# Designing a minibinder against YtxJ

The target was YtxJ, a bacterial redox-active protein of the bacillithiol system.

Target sequence: MNKLQSVEDLAEALHESIERPILLFKHSLTCPISTRALNELQSYLEHADSRISYKLITVQTARGVSDEAASKLRLTHQSPQAILVRNGREVWSASHFDITASALAEAIRRAVG

Starting binder, 63 residues: PSERERAREIFRIILESMRRFLERVANGEGADREEDEEELEDILQAFRQFLRKRLEALRRAAQ

Modelled complex:
């Protein structure tokens, strides 16, 4: 899973989404709500679909990246938030307790099928 | 786990998040102001999402 640490990293990820879907995952350090969502993502990643790329945004250390993603995708910021992107556009998202391993698997399966 | 058990678990996580946040702020151990306000908003949004789902479940049970 690749960490996005600059606005340039985000631009490269959005450009990549033209060729293959990407999953952006926003999370906050030390927050139990984000920790639970990250555990759900990690559970999904045990059998991750290799046809998409997985990108991590840690809000506390990459606030500019988080703000730019919300702006470019026209999506209200939430943390934790999972965003599936294709052709530079959001095609699915979930926040807080809607982020589960099964929801991720279903959304990703639909995006690559 | 039943729907009620899952709801109780989610509620406990929200409360723990609020408790930890308030303890940090009360002890003067908060991050900068913008980070604290952002964390508070995240917890409140999660709680709002939780409450909306509980109201939906209650309405379904009443029909």
């Amino acid at each position: 899973m690749n960490k996005l640490q600059s606005v340039e990293d985000l631009a490269e990820a959005l450009h990549e989404s033209i060729e293959r879907p990407i999953l952006l995952f926003k999370h906050s350090l030390t927050c139990p709500i984000s920790t639970r969502a990250l555990n759900e993502l990690q559970s999904y990643l045990e059998h991750a679909d290799s046809r998409i790329s997985y990108k991590l945004i840690t809000v506390q250390t990459a606030r500019g990246v988080s703000d730019e993603a919300a702006s470019k995708l026209r999506l209200t910021h939430q943390s934790p938030q999972a965003i599936l992107v294709r052709n530079g556009r959001e095609v699915w998202s979930a926040s807080h307790f809607d982020i589960t391993a099964s929801a991720l698997a279903e959304a990703i399966r639909r995006a690559v099928g | 786990p039943s729907e009620r058990e899952r709801a109780r678990e989610i509620f406990r996580i929200i409360l723990e998040s609020m408790r930890r946040f308030l303890e940090r702020v009360a002890n003067g151990e908060g991050a900068d102001r913008e980070e604290d306000e952002e964390e508070l908003e995240d917890i409140l949004q999660a709680f709002r999402q939780f409450l909306r789902k509980r109201l939906e479940a209650l309405r379904r049970a009443a029909q």

All structures and outcomes here are computed predictions, and none has been checked by experiment.

## The contacts around target S79 and H96

The first candidate was I10->L/D42->L/Q49->L. On the binder's first helix, I10 rested against target F97. On its second, D42 met target S79, and Q49 hydrogen bonded to target S95, F97 and D98. This binder was predicted to engage the target less tightly than the parent sequence, the best design so far. L10 and L42 both found additional neighbors, but L49 only grazed target H96. Leucine's side chain cannot hydrogen bond, so losing the glutamine's bonds may have outweighed the added packing.

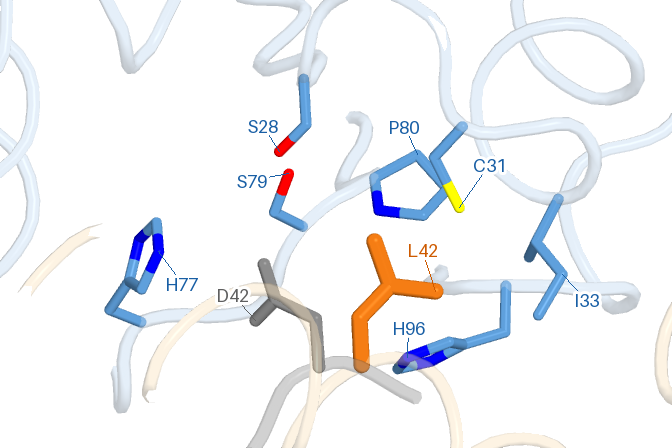
D42->L near target C31, I33, S79 and P80, with the old side chain gray, the new one orange and target residues blue. Throughout, dashed lines are the polar contacts of just the one model drawn; the text goes by what most predictions agree on, which may be fewer bonds.

E38->Q/D42->N neutralized two acids on the second helix: E38, which paired with target R63 but lay near the negative target D67, and D42, beside target S79. The predicted effect on binding was neutral. N42 kept its contact, while Q38 only brushed target R63 and H77. Giving up an attraction and a repulsion together may have canceled out.

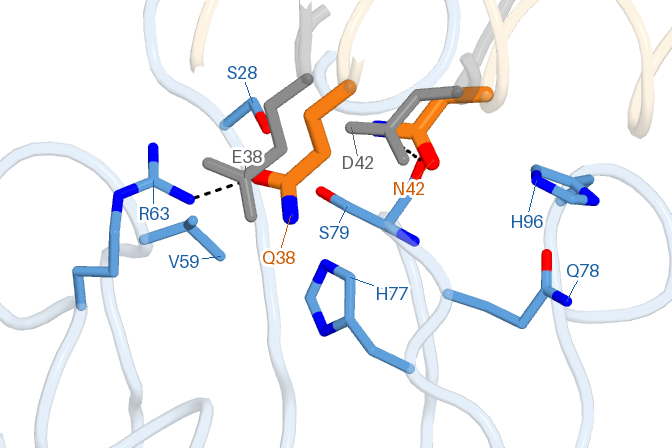
D42->N and E38->Q near target R63, H77 and S79.

## The patch at target P32, I33 and F97

E9->K/I13->W/S17->T changed the first helix. E9 skimmed target R36, I13 nestled among target P32, I33, R36 and F97, and S17 met target P32 and I33. Under these edits, predicted binding was far worse. No reliable bound arrangement emerged. Tryptophan may have been too bulky for the space that isoleucine filled.

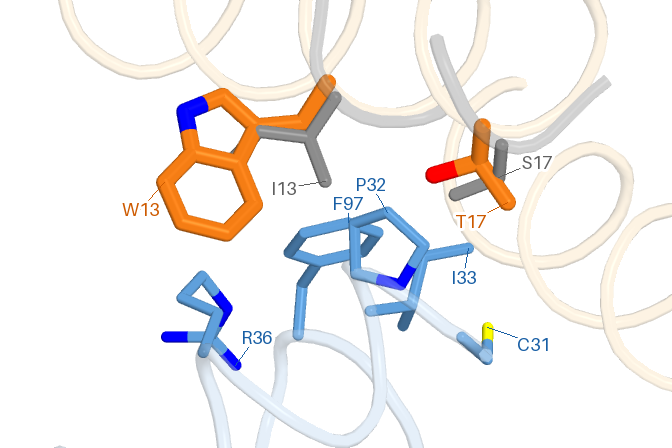
I13->W and S17->T beside target P32, I33, R36 and F97.

I13->W/S17->D altered the same two binder residues facing target P32 and I33. Incorporating the pair was predicted to reduce affinity sharply. Again the binder could not be placed with confidence. Tryptophan was the common suspect, though a charged aspartate against these nonpolar residues could also have hurt.

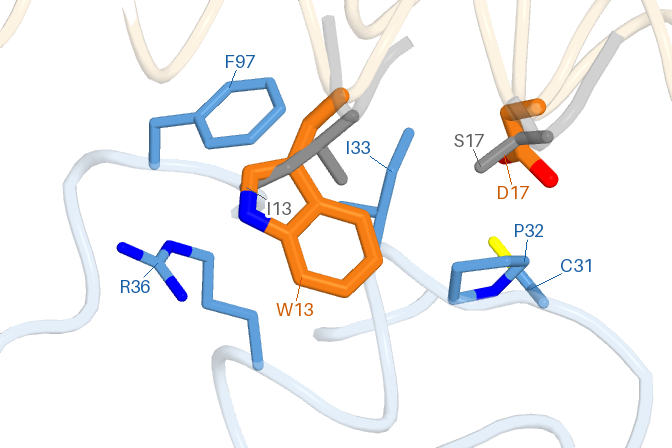
I13->W and S17->D beside target P32, I33 and F97.

## Target R63 and the rim of the P32 patch

E9->D/E34->W/K53->A replaced E9, at the fringe of target R36, along with E34 and K53, which formed salt bridges to target R63 and D98 respectively. The combination seemed inconsequential for predicted binding. D9 and A53 made no lasting contact, W34 lay against target V59 and R63, and binder R6 and E38 gained hydrogen bonds. Either the salt bridges were worth little or the new contacts compensated.

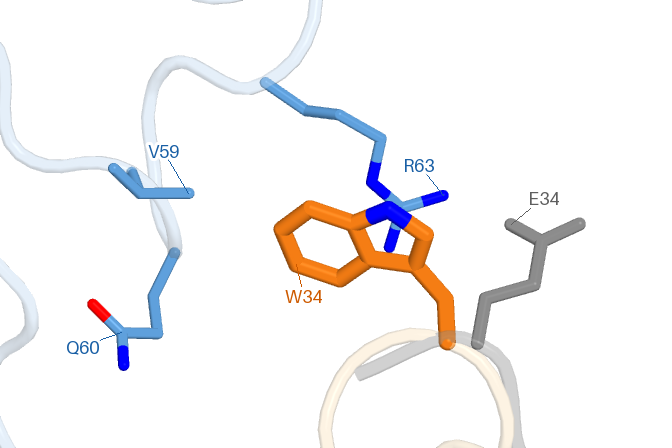
E34->W near target V59, Q60 and R63.

E9->Q/E16->L/E34->D changed the binder's light contacts with target R36 and P32, respectively, and shortened the acid paired with target R63. In the predictions, it was likely a wash. L16 settled against target P32, while Q9 and D34 had no stable partners. A small packing gain may have offset the lost salt bridge.

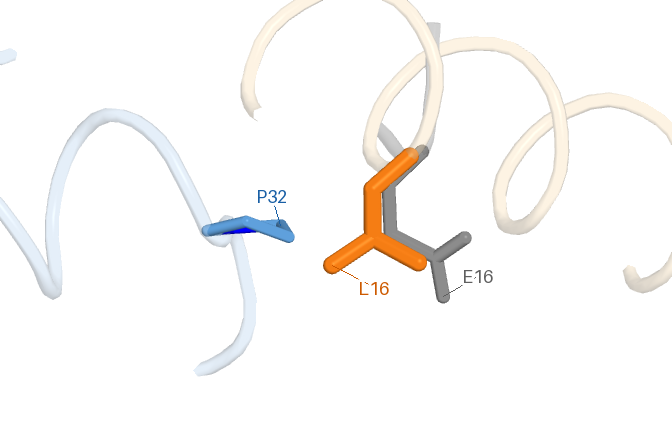
E16->L beside target P32.

E16->L/S17->A/E38->D involved E16 at the edge of target P32, S17 against target P32 and I33, and E38 between target R63 and D67. This binder was predicted to engage the target more tightly, and it became the parent sequence. L16 and A17 gave the proline a nonpolar covering, while D38 kept the salt bridge without the close approach to target D67. Shedding a hydroxyl in an oily spot and easing a repulsion could both have helped, but the edits were not separated.

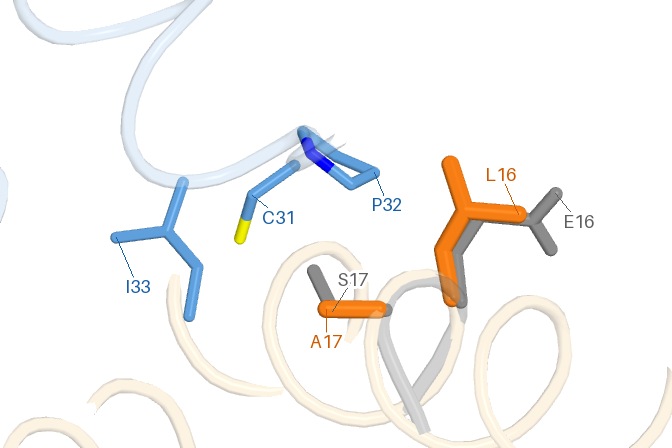
S17->A and E16->L beside target C31, P32 and I33.

## Between the helices, around target C31 and I33

I14->M/R24->A/I43->A changed I14, which leaned on target F97, R24, which skimmed target T30, and I43, which grazed target C31 and I33. The computed effect on binding was strongly unfavorable. No dependable complex was found. Such faint contacts hardly explained the loss, but the isoleucines may also have braced the binder's helices.

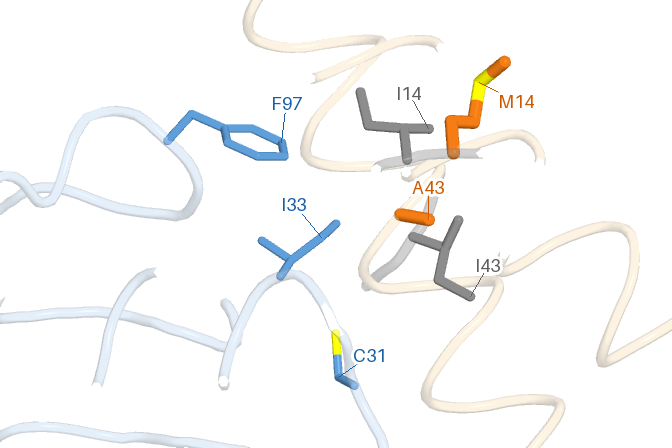
I14->M and I43->A near target C31, I33 and F97.

I13->E/R20->I/D42->Y replaced the isoleucine in the nonpolar patch, an arginine against target P32 and the aspartate by target S79. Under these edits, predicted binding was worse. I20 still met the proline, and Y42 reached target V59 and hydrogen bonded to target H77. E13 formed a salt bridge with target R36 but let go of target P32 and I33, suggesting that a charge pair was a poor substitute for nonpolar packing.

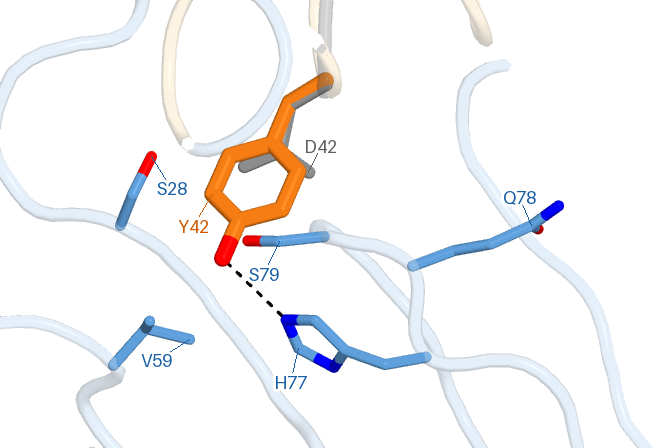
D42->Y near target V59, H77 and S79.

## The second helix, from target Q60 to H96

In the parent sequence for E35->D/D42->T/Q45->L, E35 only brushed target Q60, D42 met target S79, and Q45 skimmed target H77, Q78 and H96. Incorporating these edits was predicted to boost affinity, and all were carried forward. D35 contacted target Q60 and paired with target R63. T42 touched target I33 and hydrogen bonded to the backbone of target S79, while L45 lay against target H96. Binder D38 traded its salt bridge for a hydrogen bond to target H77. The gain may have come from a closer fit along the whole helix.

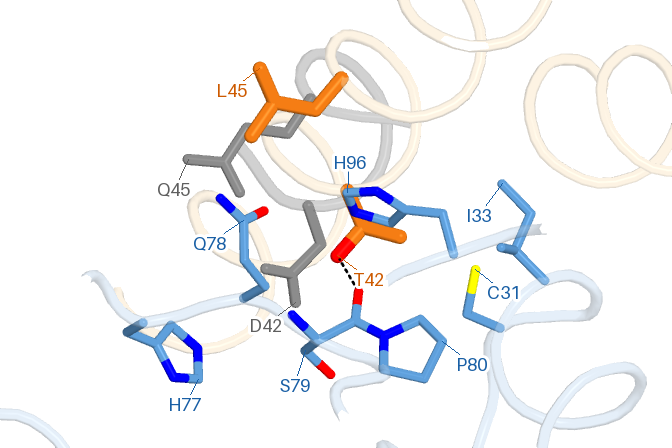
D42->T and Q45->L near target I33, S79 and H96.

E39->M/L45->P/K53->N replaced the binder's contacts with target C31, H96 and D98, respectively. The set seemed very unfavorable to predicted binding. No trustworthy placement remained. Proline lacks the backbone hydrogen that a helix needs and may have distorted this one, with the other edits possibly adding to the damage.

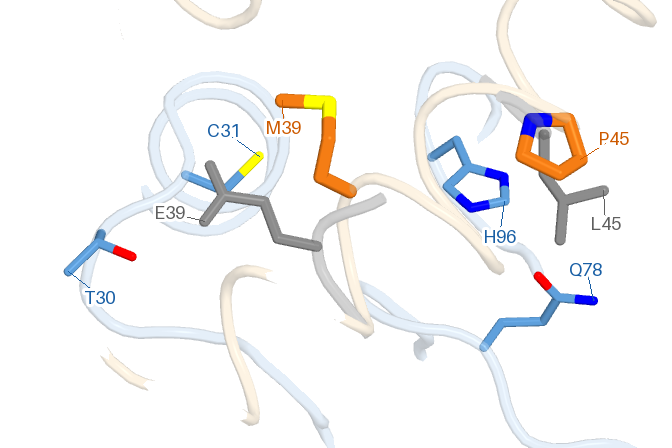
E39->M and L45->P, laid onto the parent sequence's pose, near target C31 and H96.

I10->T/D38->S/E39->H changed I10 against target F97, D38 with its hydrogen bond to target H77, and E39 against target C31. By prediction, it was likely a major setback. T10 and H39 kept their neighbors, but S38 only grazed target R63 and H77, and binder E34, D35 and T42 lost packing. Removing two acids near a positive arginine, and putting a hydroxyl beside an aromatic ring, may have loosened both helices.

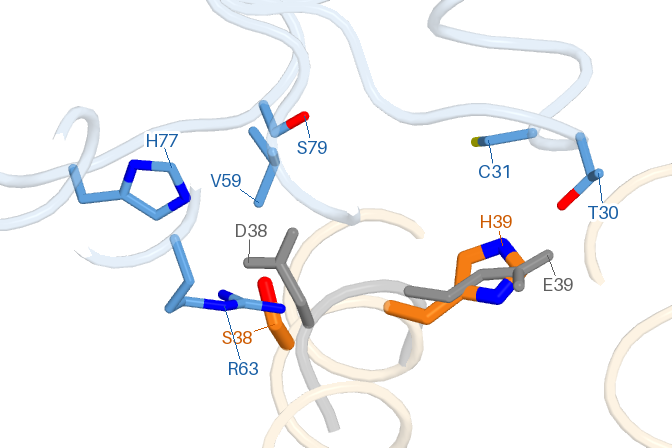
D38->S and E39->H near target C31, R63 and H77.

E34->H/E39->P/L45->P altered the residues meeting target R63, C31 and H96, respectively. This binder was predicted to engage the target less tightly than the parent sequence. H34 and P45 stayed in contact, but P39 did not, and binder D35 and D38 lost their polar links. The prolines probably disturbed the helix, though the contacts did not explain why this candidate suffered less than the earlier one with a single proline.

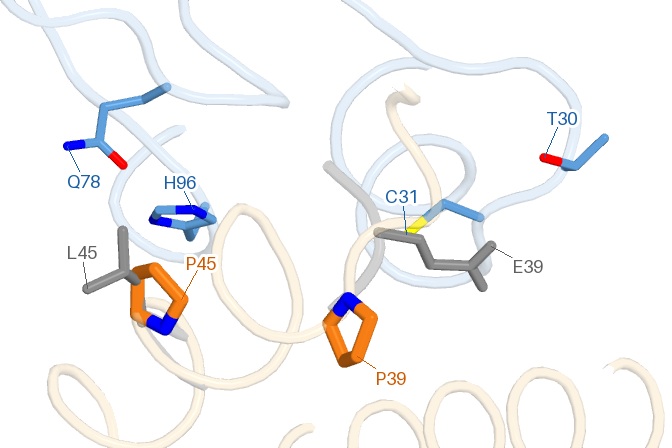
L45->P and E39->P near target C31 and H96.

## Side chain size near target I33

I13->Y/R20->K/I43->A changed I13 in the nonpolar patch, along with R20 and I43, which lightly touched target P32 and I33 respectively. The predicted effect on binding was strongly unfavorable. The binder had no convincing bound position. Both an aromatic ring at 13 and alanine at 43 had appeared in earlier large losses, so crowding, weakened helix packing or both could have been responsible.

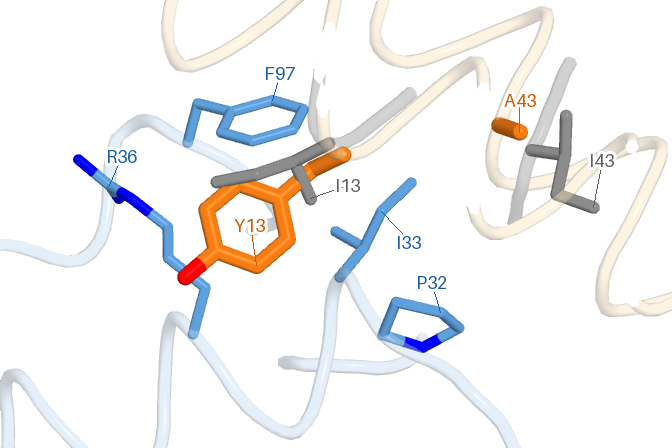
I13->Y and I43->A near target P32, I33, R36 and F97.

R20->K/D35->E/A46->L replaced R20 at the margin of target P32, D35 by target Q60 and R63, and A46, tucked against target I33, H96 and F97. Under these edits, predicted binding was worse. K20 met the proline and L46 kept alanine's neighbors, but E35 lost the salt bridge, and binder T42 and L45 lost contacts. The larger leucine may have propped the helix away from the target.

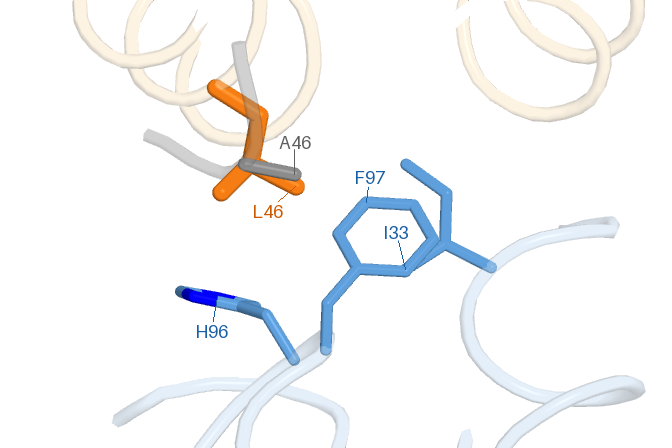
A46->L against target I33, H96 and F97.

## The polar surface from target R63 to H96

F21->L/T42->Q changed F21, which had no persistent target contact, and T42, which touched target I33 and bonded to the backbone of target S79. Incorporating the pair was predicted to boost affinity, making this the new parent sequence. Q42 kept that backbone bond, added one to target H96 and lay along target Q78 and S79. Its longer amide side chain plausibly bridged the two target loops. L21 remained out of contact but could have helped indirectly, as binder R24 now rested against target T30.

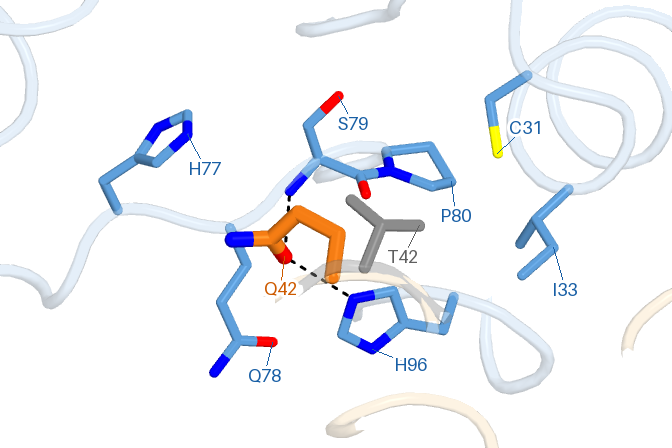
T42->Q near target Q78, S79 and H96.

R24->K/D35->E kept both charges while changing the residues that met target T30 and target Q60 and R63. These edits seemed unfavorable to predicted binding. K24 lost its contact, E35 kept only target Q60, and binder Q49 lost its bonds to the target backbone. Glutamate at 35 had again missed the salt bridge, suggesting that the shorter aspartate was better positioned in these designs.

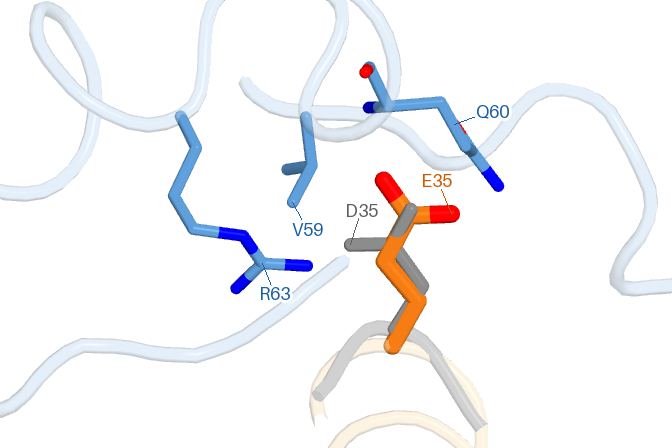
D35->E near target Q60 and R63.

R6->Y/D38->Q/A46->S replaced R6, close to the like charge of target R36, D38, linked to target R63 and H77, and A46, against target H96 and F97. In the predictions, it was likely a setback. Y6 removed the repulsion but made only faint contacts. Q38 hydrogen bonded to target R63, giving up the salt bridge and the histidine bond, while S46 put a hydroxyl among target I33, H96 and F97. Either of those two changes could have been costly.

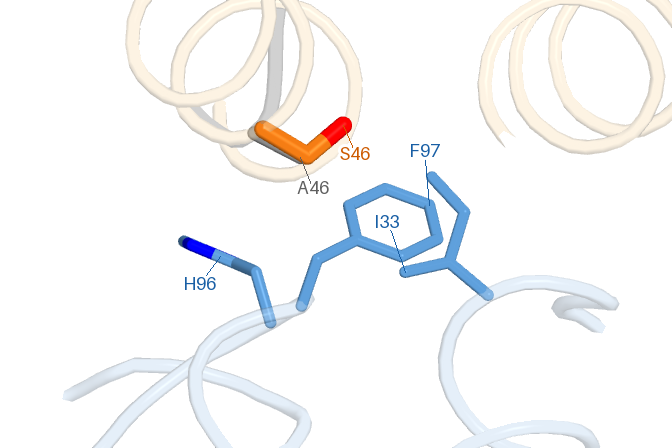
A46->S against target I33, H96 and F97.

I43->T/L45->R put polar residues in place of I43, which grazed target C31 and I33, and L45, which lay against target H96. This binder was predicted to engage the target less tightly than the parent sequence. T43 touched target I33, and R45 hydrogen bonded to target H77 and Q78, but binder Q49 lost its bonds to the backbone of target S95 and F97. The new bonds apparently did not repay those losses and the reduced nonpolar packing.

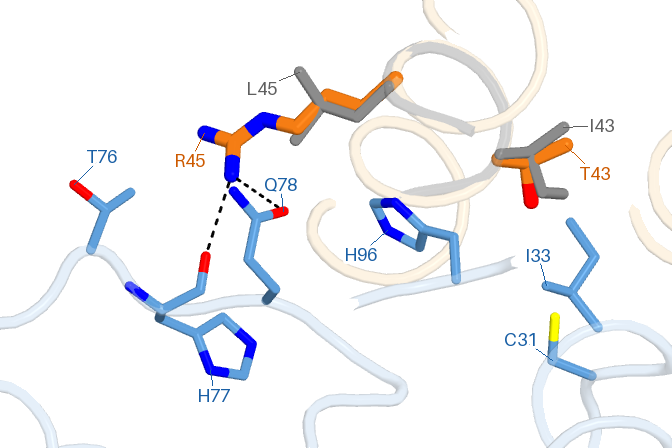
L45->R and I43->T near target I33, H77, Q78 and H96.

## What YtxJ wants from a binder

The best design carried E16->L/S17->A/F21->L/E35->D/E38->D/D42->Q/Q45->L. It was predicted to bind far better than the starting binder, with a confidently modelled interface.

Final sequence: PSERERAREIFRIILLAMRRLLERVANGEGADREDDEDELEQILLAFRQFLRKRLEALRRAAQ

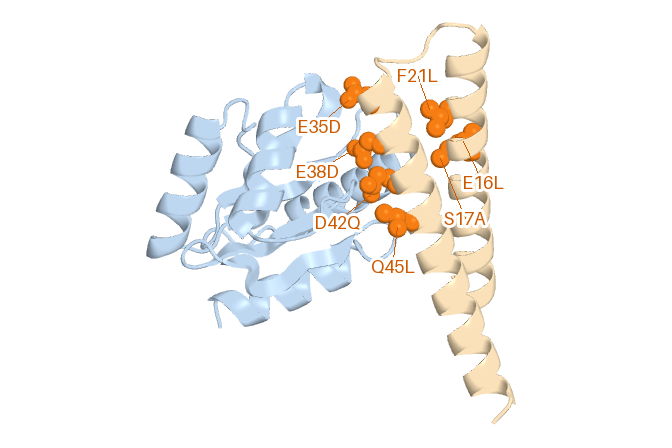
The final complex, with the target pale blue, the binder pale orange and side chains that differ from the start as orange spheres.

Because every candidate combined edits, preferences at single positions remain inferences. On the first helix, the predictions favored a nonpolar face over target P32, I33 and F97: isoleucine at binder positions 10, 13 and 14, leucine at 16 and a small alanine at 17.

On the second helix, they favored aspartates at 35 and 38 toward target R63 and H77, glutamine at 42 bridging target S79 and H96, and glutamine at 49 bonding to the backbone of target S95 and F97. Leucine at 45 and alanine at 46 suited the surface around target H96, and isoleucine at 43 seemed worth keeping despite its faint contact. Positions 9, 34 and 53 looked more tolerant.

The predictions argued against aromatic or acidic residues at 13, smaller residues at 43, leucine or serine at 46, and prolines within the second helix. They also disfavored new contacts that came at the expense of the packing at 13 or the hydrogen bonds at 49.